# Side-chain swaps in a nanobody against a tetratricopeptide repeat protein

The target is a tetratricopeptide repeat-containing protein from Geodermatophilaceae.

Target sequence: MTHPFEIDLHSEFLQADLFLSMGQPIEAARVLQRVVAAEPRNEAALELLARSYFGSAQLGRAEETLLRLVELAPANGWARRALARTLERQSRTEEAVPHHRVADALGAD

Starting nanobody (VHH), numbered sequentially: QLQLVESGGGLVQAGGSMRLSCAASRNIPNLIMGWHRQAPGKQRELVAKIFFGSTDYADSVKGRFTISRDNTKNTVYLQMNSLKVEDTAVYYCAAVDGSNREAYWGQGTQVTVSS

A model of the two together, with the target as the first chain:
Amino acid sequence: MTHPFEIDLHSEFLQADLFLSMGQPIEAARVLQRVVAAEPRNEAALELLARSYFGSAQLGRAEETLLRLVELAPANGWARRALARTLERQSRTEEAVPHHRVADALGAD
Amino acid sequence: QLQLVESGGGLVQAGGSMRLSCAASRNIPNLIMGWHRQAPGKQRELVAKIFFGSTDYADSVKGRFTISRDNTKNTVYLQMNSLKVEDTAVYYCAAVDGSNREAYWGQGTQVTVSS
């Protein structure tokens, strides 16, 4: 659903969260691309976008999104662990190892 | 490259206090520092971490433990108050350079809380 005369980024964020809960990560990603374009340093939107790309098997895009998030929030253990898992899903397990070690030190699950 | 040296552990009675220190061997900008602990038979868990002015604590220690940092000495402290027997563990200092993929660990210091 599109509101061409109104851009409420909070409402779009909530809509994307709903799409993810309904198992619709492609639709979530489309909404979140608009949110992130408007607010490129919005960590919550970047996290949800990365989850959406990962859930729709767009692993290259998930990786790019997570690289941005770990640069913005280097203490975010969740983001570092998610990056490691995204690399593993691309069969790049050796590259994931240092990210897992950092995530461990940051206290991530 | 980077060495972390813990000090301050030992034996303390329940209800008591103890301060742990961890000194980094060099100044690294944007260093994230913190404390983990591992009780016998349990997995290692994050206790507290600090990055600039932002702190994060495990629920089990909130209100009792305080992490702080002296930027001039590259040292992080863990002030542990109202200690309980379940706080007994080996405490490990950890550090992450926020701009790279390196994590560093201390060798650990034993904290034993007796009833």

All structures and changes in binding described here come from computation, not from measurement.

## 1. p.Ile32Met

The CDR1 swap p.Ile32Met sharply reduces predicted binding. In the starting design, which remains the parent, Ile32 rests against target Pro74, Ala75 and Leu106. The mutant cannot be placed reliably on the target. A compact, branched side chain probably fits this nonpolar patch better than long, flexible methionine.

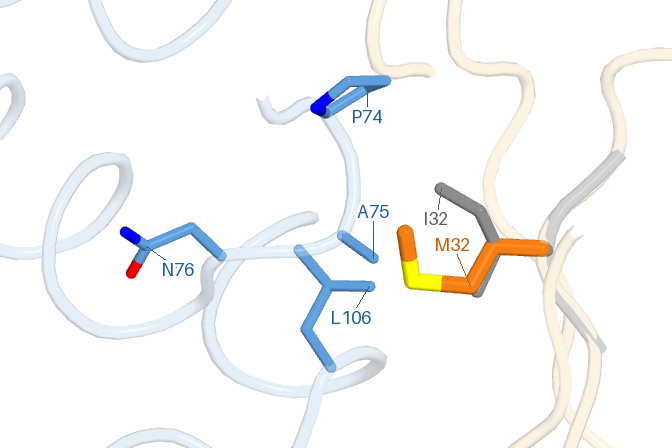
Binder p.Ile32Met overlaid on the parent's pose, with the old side chain gray, the new one orange, and target Pro74, Ala75 and Leu106 blue. Here and below, any dashes link polar atoms that lie close in one sampled model; a bond that most other predictions lack is treated as absent in the text.

## 2. p.Val96Leu

With p.Val96Leu in CDR3, the modelled interaction gets much weaker. Binder Val96 lies against Val102 and Leu106 on a target helix, whereas the mutant has no dependable binding geometry. Leucine is also hydrophobic, so the likely difficulty is fitting a longer side chain.

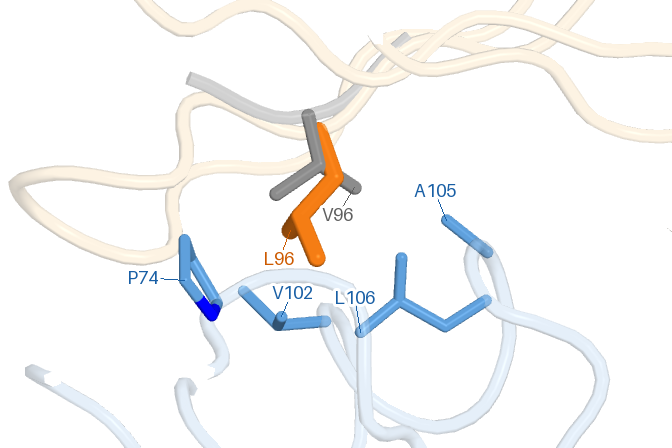
Binder p.Val96Leu overlaid on the parent's pose, with target Val102, Ala105 and Leu106.

## 3. p.Lys49Val

Predicted binding is greatly reduced by p.Lys49Val in CDR2. The parent's lysine hydrogen-bonds to the backbone of target Ala75 and Leu106. No trustworthy complex emerges with valine, which is short and has no side-chain donor, so losing those bonds is a plausible cause.

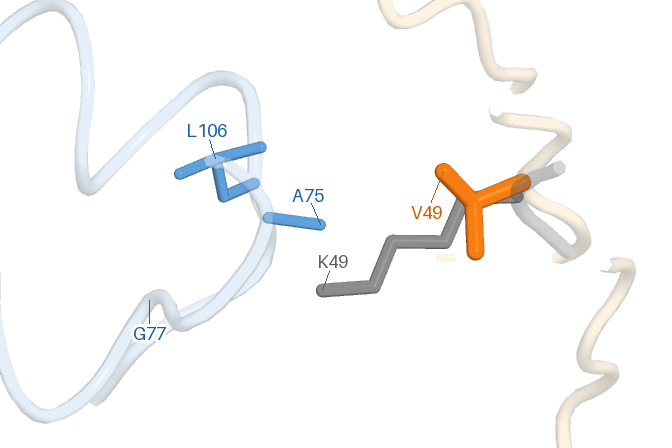
Binder p.Lys49Val with target Ala75, Gly77 and Leu106.

## 4. p.Ala103Leu

The CDR3 swap p.Ala103Leu makes the modelled interaction far weaker. Binder Ala103 sets its methyl group against target Val102, and with leucine the nanobody's placement becomes uncertain. The larger side chain may not fit so close to the helix.

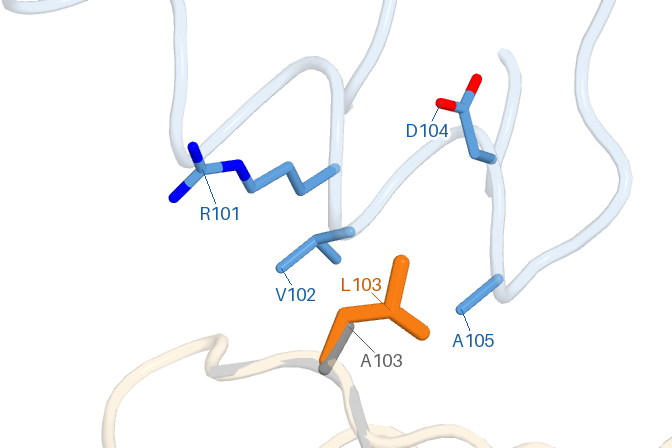
Binder p.Ala103Leu superimposed on the parent's pose, with target Arg101, Val102 and Ala105.

## 5. p.Arg101Tyr

Predicted binding is improved by p.Arg101Tyr in CDR3, and this mutant becomes the parent. The binder's arginine only grazes target Arg80, His99 and Val102, while tyrosine settles against Arg80. An aromatic ring offers a broad surface to an arginine side chain, and this firmer contact may account for the gain.

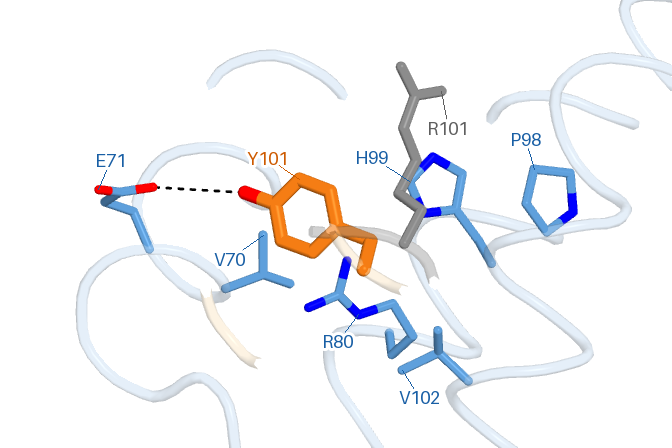
Binder p.Arg101Tyr with target Arg80, His99 and Val102.

## 6. p.Gly98Ala

Adding p.Gly98Ala, also in CDR3, makes the modelled interaction stronger, and the swap is carried forward with Tyr101. Binder Gly98 scarcely reaches target Pro74, but alanine makes a nonpolar contact with this loop residue. The added methyl group may help by filling a small gap, by restricting the flexibility of CDR3, or both.

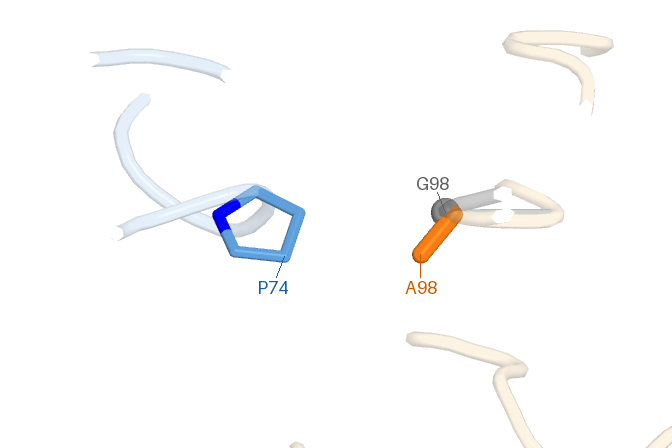
Binder p.Gly98Ala with target Pro74.

## 7. p.Lys49Tyr

The CDR2 mutant p.Lys49Tyr has reduced predicted binding and is set aside. Tyrosine leans on target Ala75 but lacks the lysine's hydrogen bonds to the backbone of Ala75 and Leu106. Binder Phe51 also loses its contact with Ala75. Together with the valine result, this suggests that packing cannot replace an amino group able to reach the target backbone.

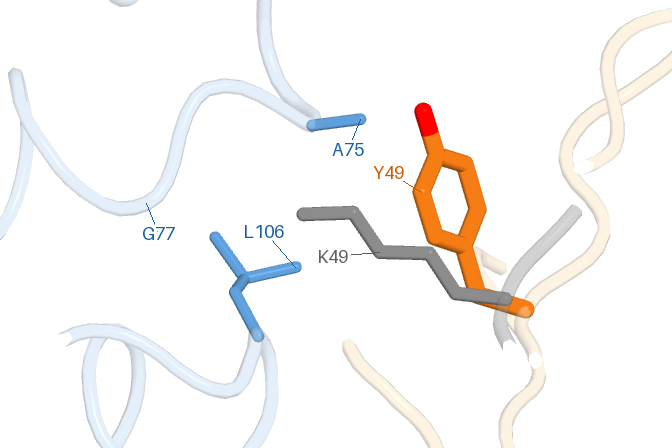
Binder p.Lys49Tyr with target Ala75, Gly77 and Leu106.

## 8. p.Tyr101Lys

After p.Tyr101Lys in CDR3, predicted binding is essentially unchanged, and the parent keeps tyrosine. Lysine also lies against target Arg80, although it brings a positive charge close to another. The retained packing may offset any repulsion. Charge alone is therefore unlikely to explain why the original arginine fares worse than tyrosine.

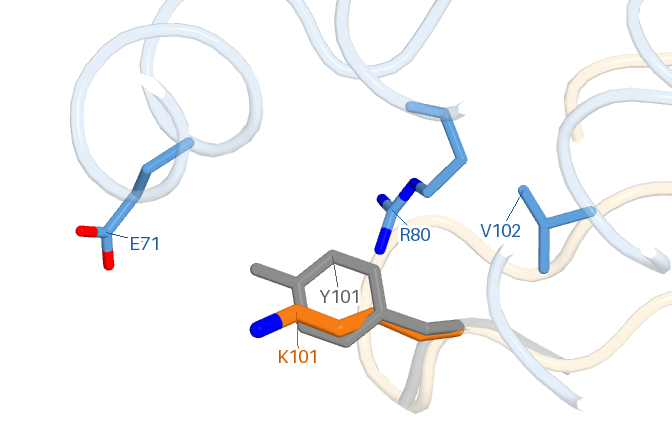
Binder p.Tyr101Lys with target Glu71, Arg80 and Val102.

## 9. p.Ala103Leu

When p.Ala103Leu is made in the parent carrying Ala98 and Tyr101, the modelled interaction gets weaker. Leucine gives up alanine's contact with target Val102 and meets target Arg101 and Ala105 instead. Binder Val96 loses target Val102 and Leu106, and binder Trp105 loses target Ala105.

Binder Lys49 gains packing against target Leu106, and binder Tyr101 gains a hydrogen bond to the backbone of target Val70, but these evidently do not compensate. The extra bulk appears to shift neighbouring binder residues off the helix, and alanine is retained.

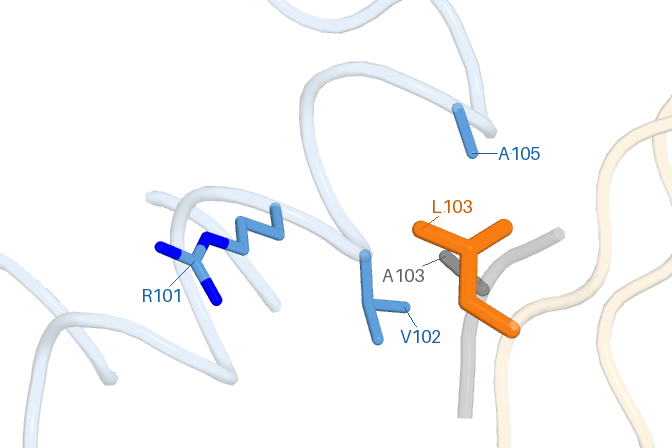
Binder p.Ala103Leu with target Arg101, Val102 and Ala105.

## 10. p.Ala103Tyr

An aromatic swap at the same site, p.Ala103Tyr, reduces predicted binding. Tyrosine contacts target Arg101 in place of Val102. As with leucine, the larger side chain seems unable to occupy alanine's spot, and the parent stays as it is.

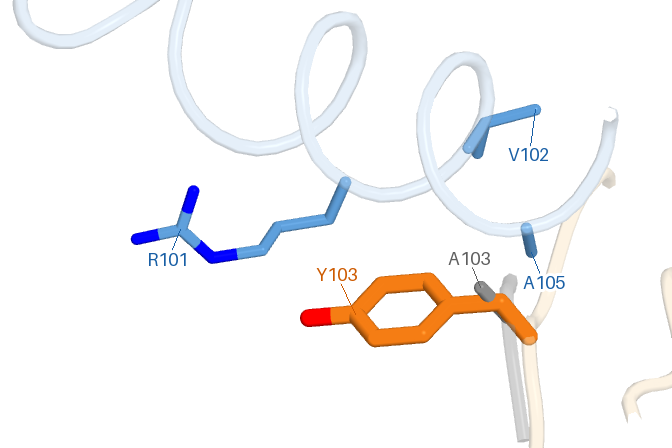
Binder p.Ala103Tyr with target Arg101, Val102 and Ala105.

## 11. p.Phe51Ile

The modelled interaction gets much weaker with p.Phe51Ile in CDR2. The parent's Phe51 covers Pro74 and Ala75 in a target loop, while the mutant yields no reliable arrangement. Aromatic rings often stack well on proline, and isoleucine probably lacks the flat face and reach that this contact needs.

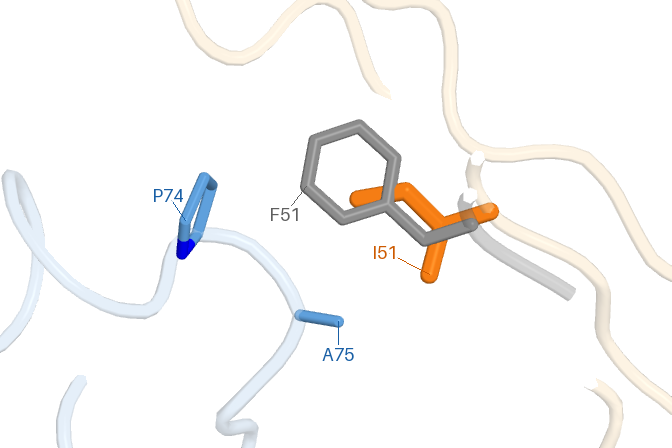
Binder p.Phe51Ile with target Pro74 and Ala75.

## 12. p.Ala103Lys

With p.Ala103Lys in CDR3, predicted binding is severely reduced. Alanine touches target Val102, but the lysine complex is too uncertain for contacts to be assigned. Every replacement tried here is larger than alanine, which points to size, and a charge beside nonpolar Val102 may add to the cost.

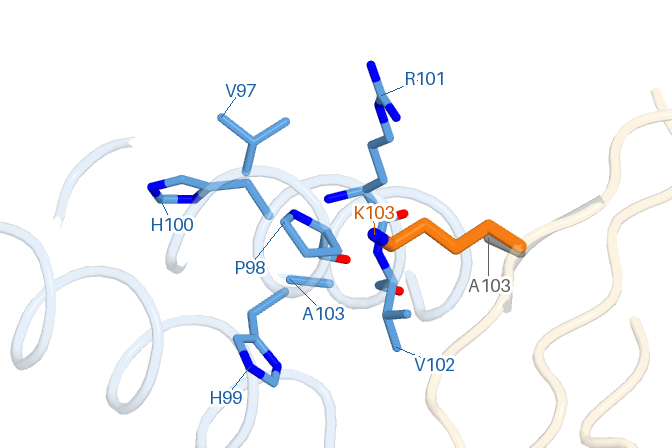
Binder p.Ala103Lys overlaid on the parent's pose, with target Pro98, Arg101 and Val102.

## 13. p.Tyr101Asn

The CDR3 swap p.Tyr101Asn improves predicted binding, giving a new parent that also keeps Ala98. Tyrosine's packing against target Arg80 gives way to a hydrogen bond, for which asparagine's amide oxygen is a suitable acceptor. Binder Val96 gains a contact with target Ala105, while binder Ala98 loses target Pro74. The benefit may come from both the new bond and a closer fit against the helix.

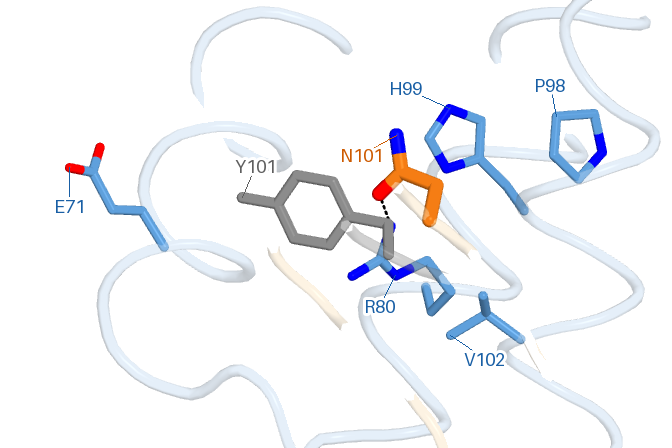
Binder p.Tyr101Asn with target Arg80, His99 and Val102.

## 14. p.Glu102Phe

For p.Glu102Phe in CDR3, the modelled interaction is weaker, so glutamate stays. Both side chains merely brush target Val102, and the local contacts do not explain the result. Elsewhere, binder Ala98 regains target Pro74 and binder Val96 loses target Ala105, which may reflect an indirect shift of the loop.

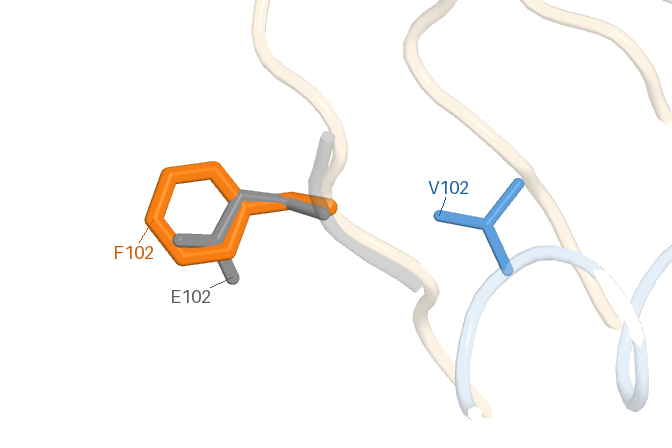
Binder p.Glu102Phe with target Val102.

## 15. p.Asn101Trp

Predicted binding is reduced in the CDR3 mutant p.Asn101Trp. Tryptophan spreads across target Pro74, Arg80 and Val102, but the hydrogen bond to Arg80 disappears, as does the contact between binder Val96 and target Ala105. Broader coverage appears to be worth less here than a small, well-placed polar group.

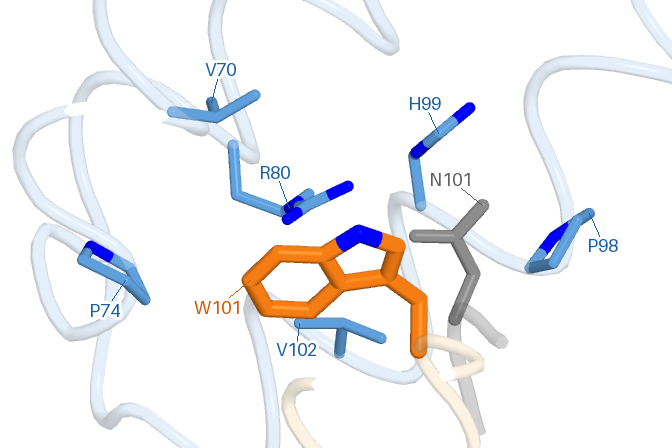
Binder p.Asn101Trp with target Pro74, Arg80 and Val102.

## 16. p.Val96Tyr

The CDR3 swap p.Val96Tyr leaves the modelled interaction far weaker and is not kept. In this parent, Val96 nestles among target Val102, Ala105 and Leu106, whereas the mutant cannot be positioned with any certainty. Like the leucine result, this suggests a site with little room beyond valine.

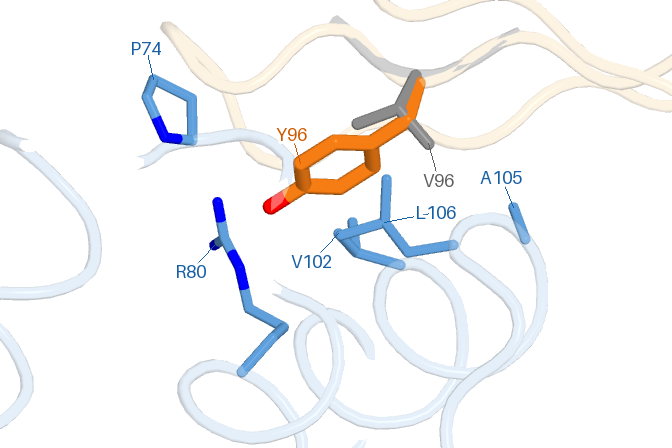
Binder p.Val96Tyr superimposed on the parent's pose, with target Val102, Ala105 and Leu106.

## Final design and target preferences

The best design is mutant 13, which carries p.Gly98Ala and p.Arg101Asn relative to the start. Its predicted binding is greatly improved over the starting design, and its interface is modelled with confidence.

Final sequence: QLQLVESGGGLVQAGGSMRLSCAASRNIPNLIMGWHRQAPGKQRELVAKIFFGSTDYADSVKGRFTISRDNTKNTVYLQMNSLKVEDTAVYYCAAVDASNNEAYWGQGTQVTVSS

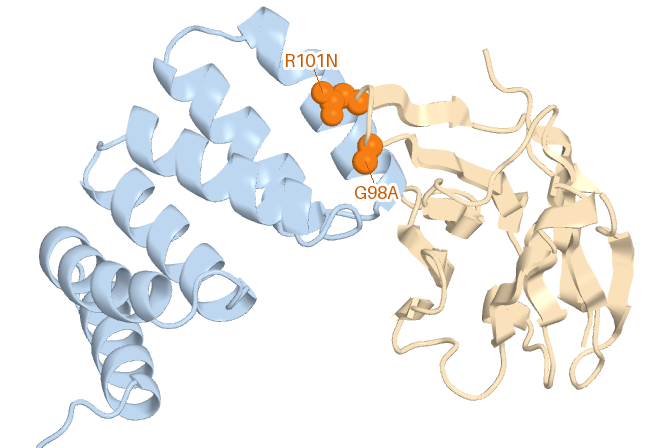
The final complex, with the target pale blue, the binder pale orange, and the changed binder side chains Ala98 and Asn101 as orange spheres.

The predictions favor a closely fitted nonpolar surface over the target's Pro74–Ala75 loop and the helical face bearing Val102, Ala105 and Leu106. On the binder, this means branched Ile32 and aromatic Phe51 at the loop, and compact Val96 at the helix. Framework His36 and Trp105 also meet target Ala105, with His36 hydrogen-bonding to its backbone, and binder Leu46 touches target Gly107, although these framework positions are untested.

The favored polar contacts are from binder Lys49 to the backbone of target Ala75 and Leu106, and from binder Asn101 to target Arg80. Alanine is preferred to the alternatives tried at binder positions 98 and 103, even though neither makes a clear contact in the final model.

The predictions disfavor extra bulk at binder positions 96 and 103, methionine at 32, and loss of the lysine at 49 or the ring at 51. They also disfavor phenylalanine at 102 and tryptophan in place of Asn101. On this target, side chains that preserve the close fit and the hydrogen bonds are expected to do better than those that simply cover more surface.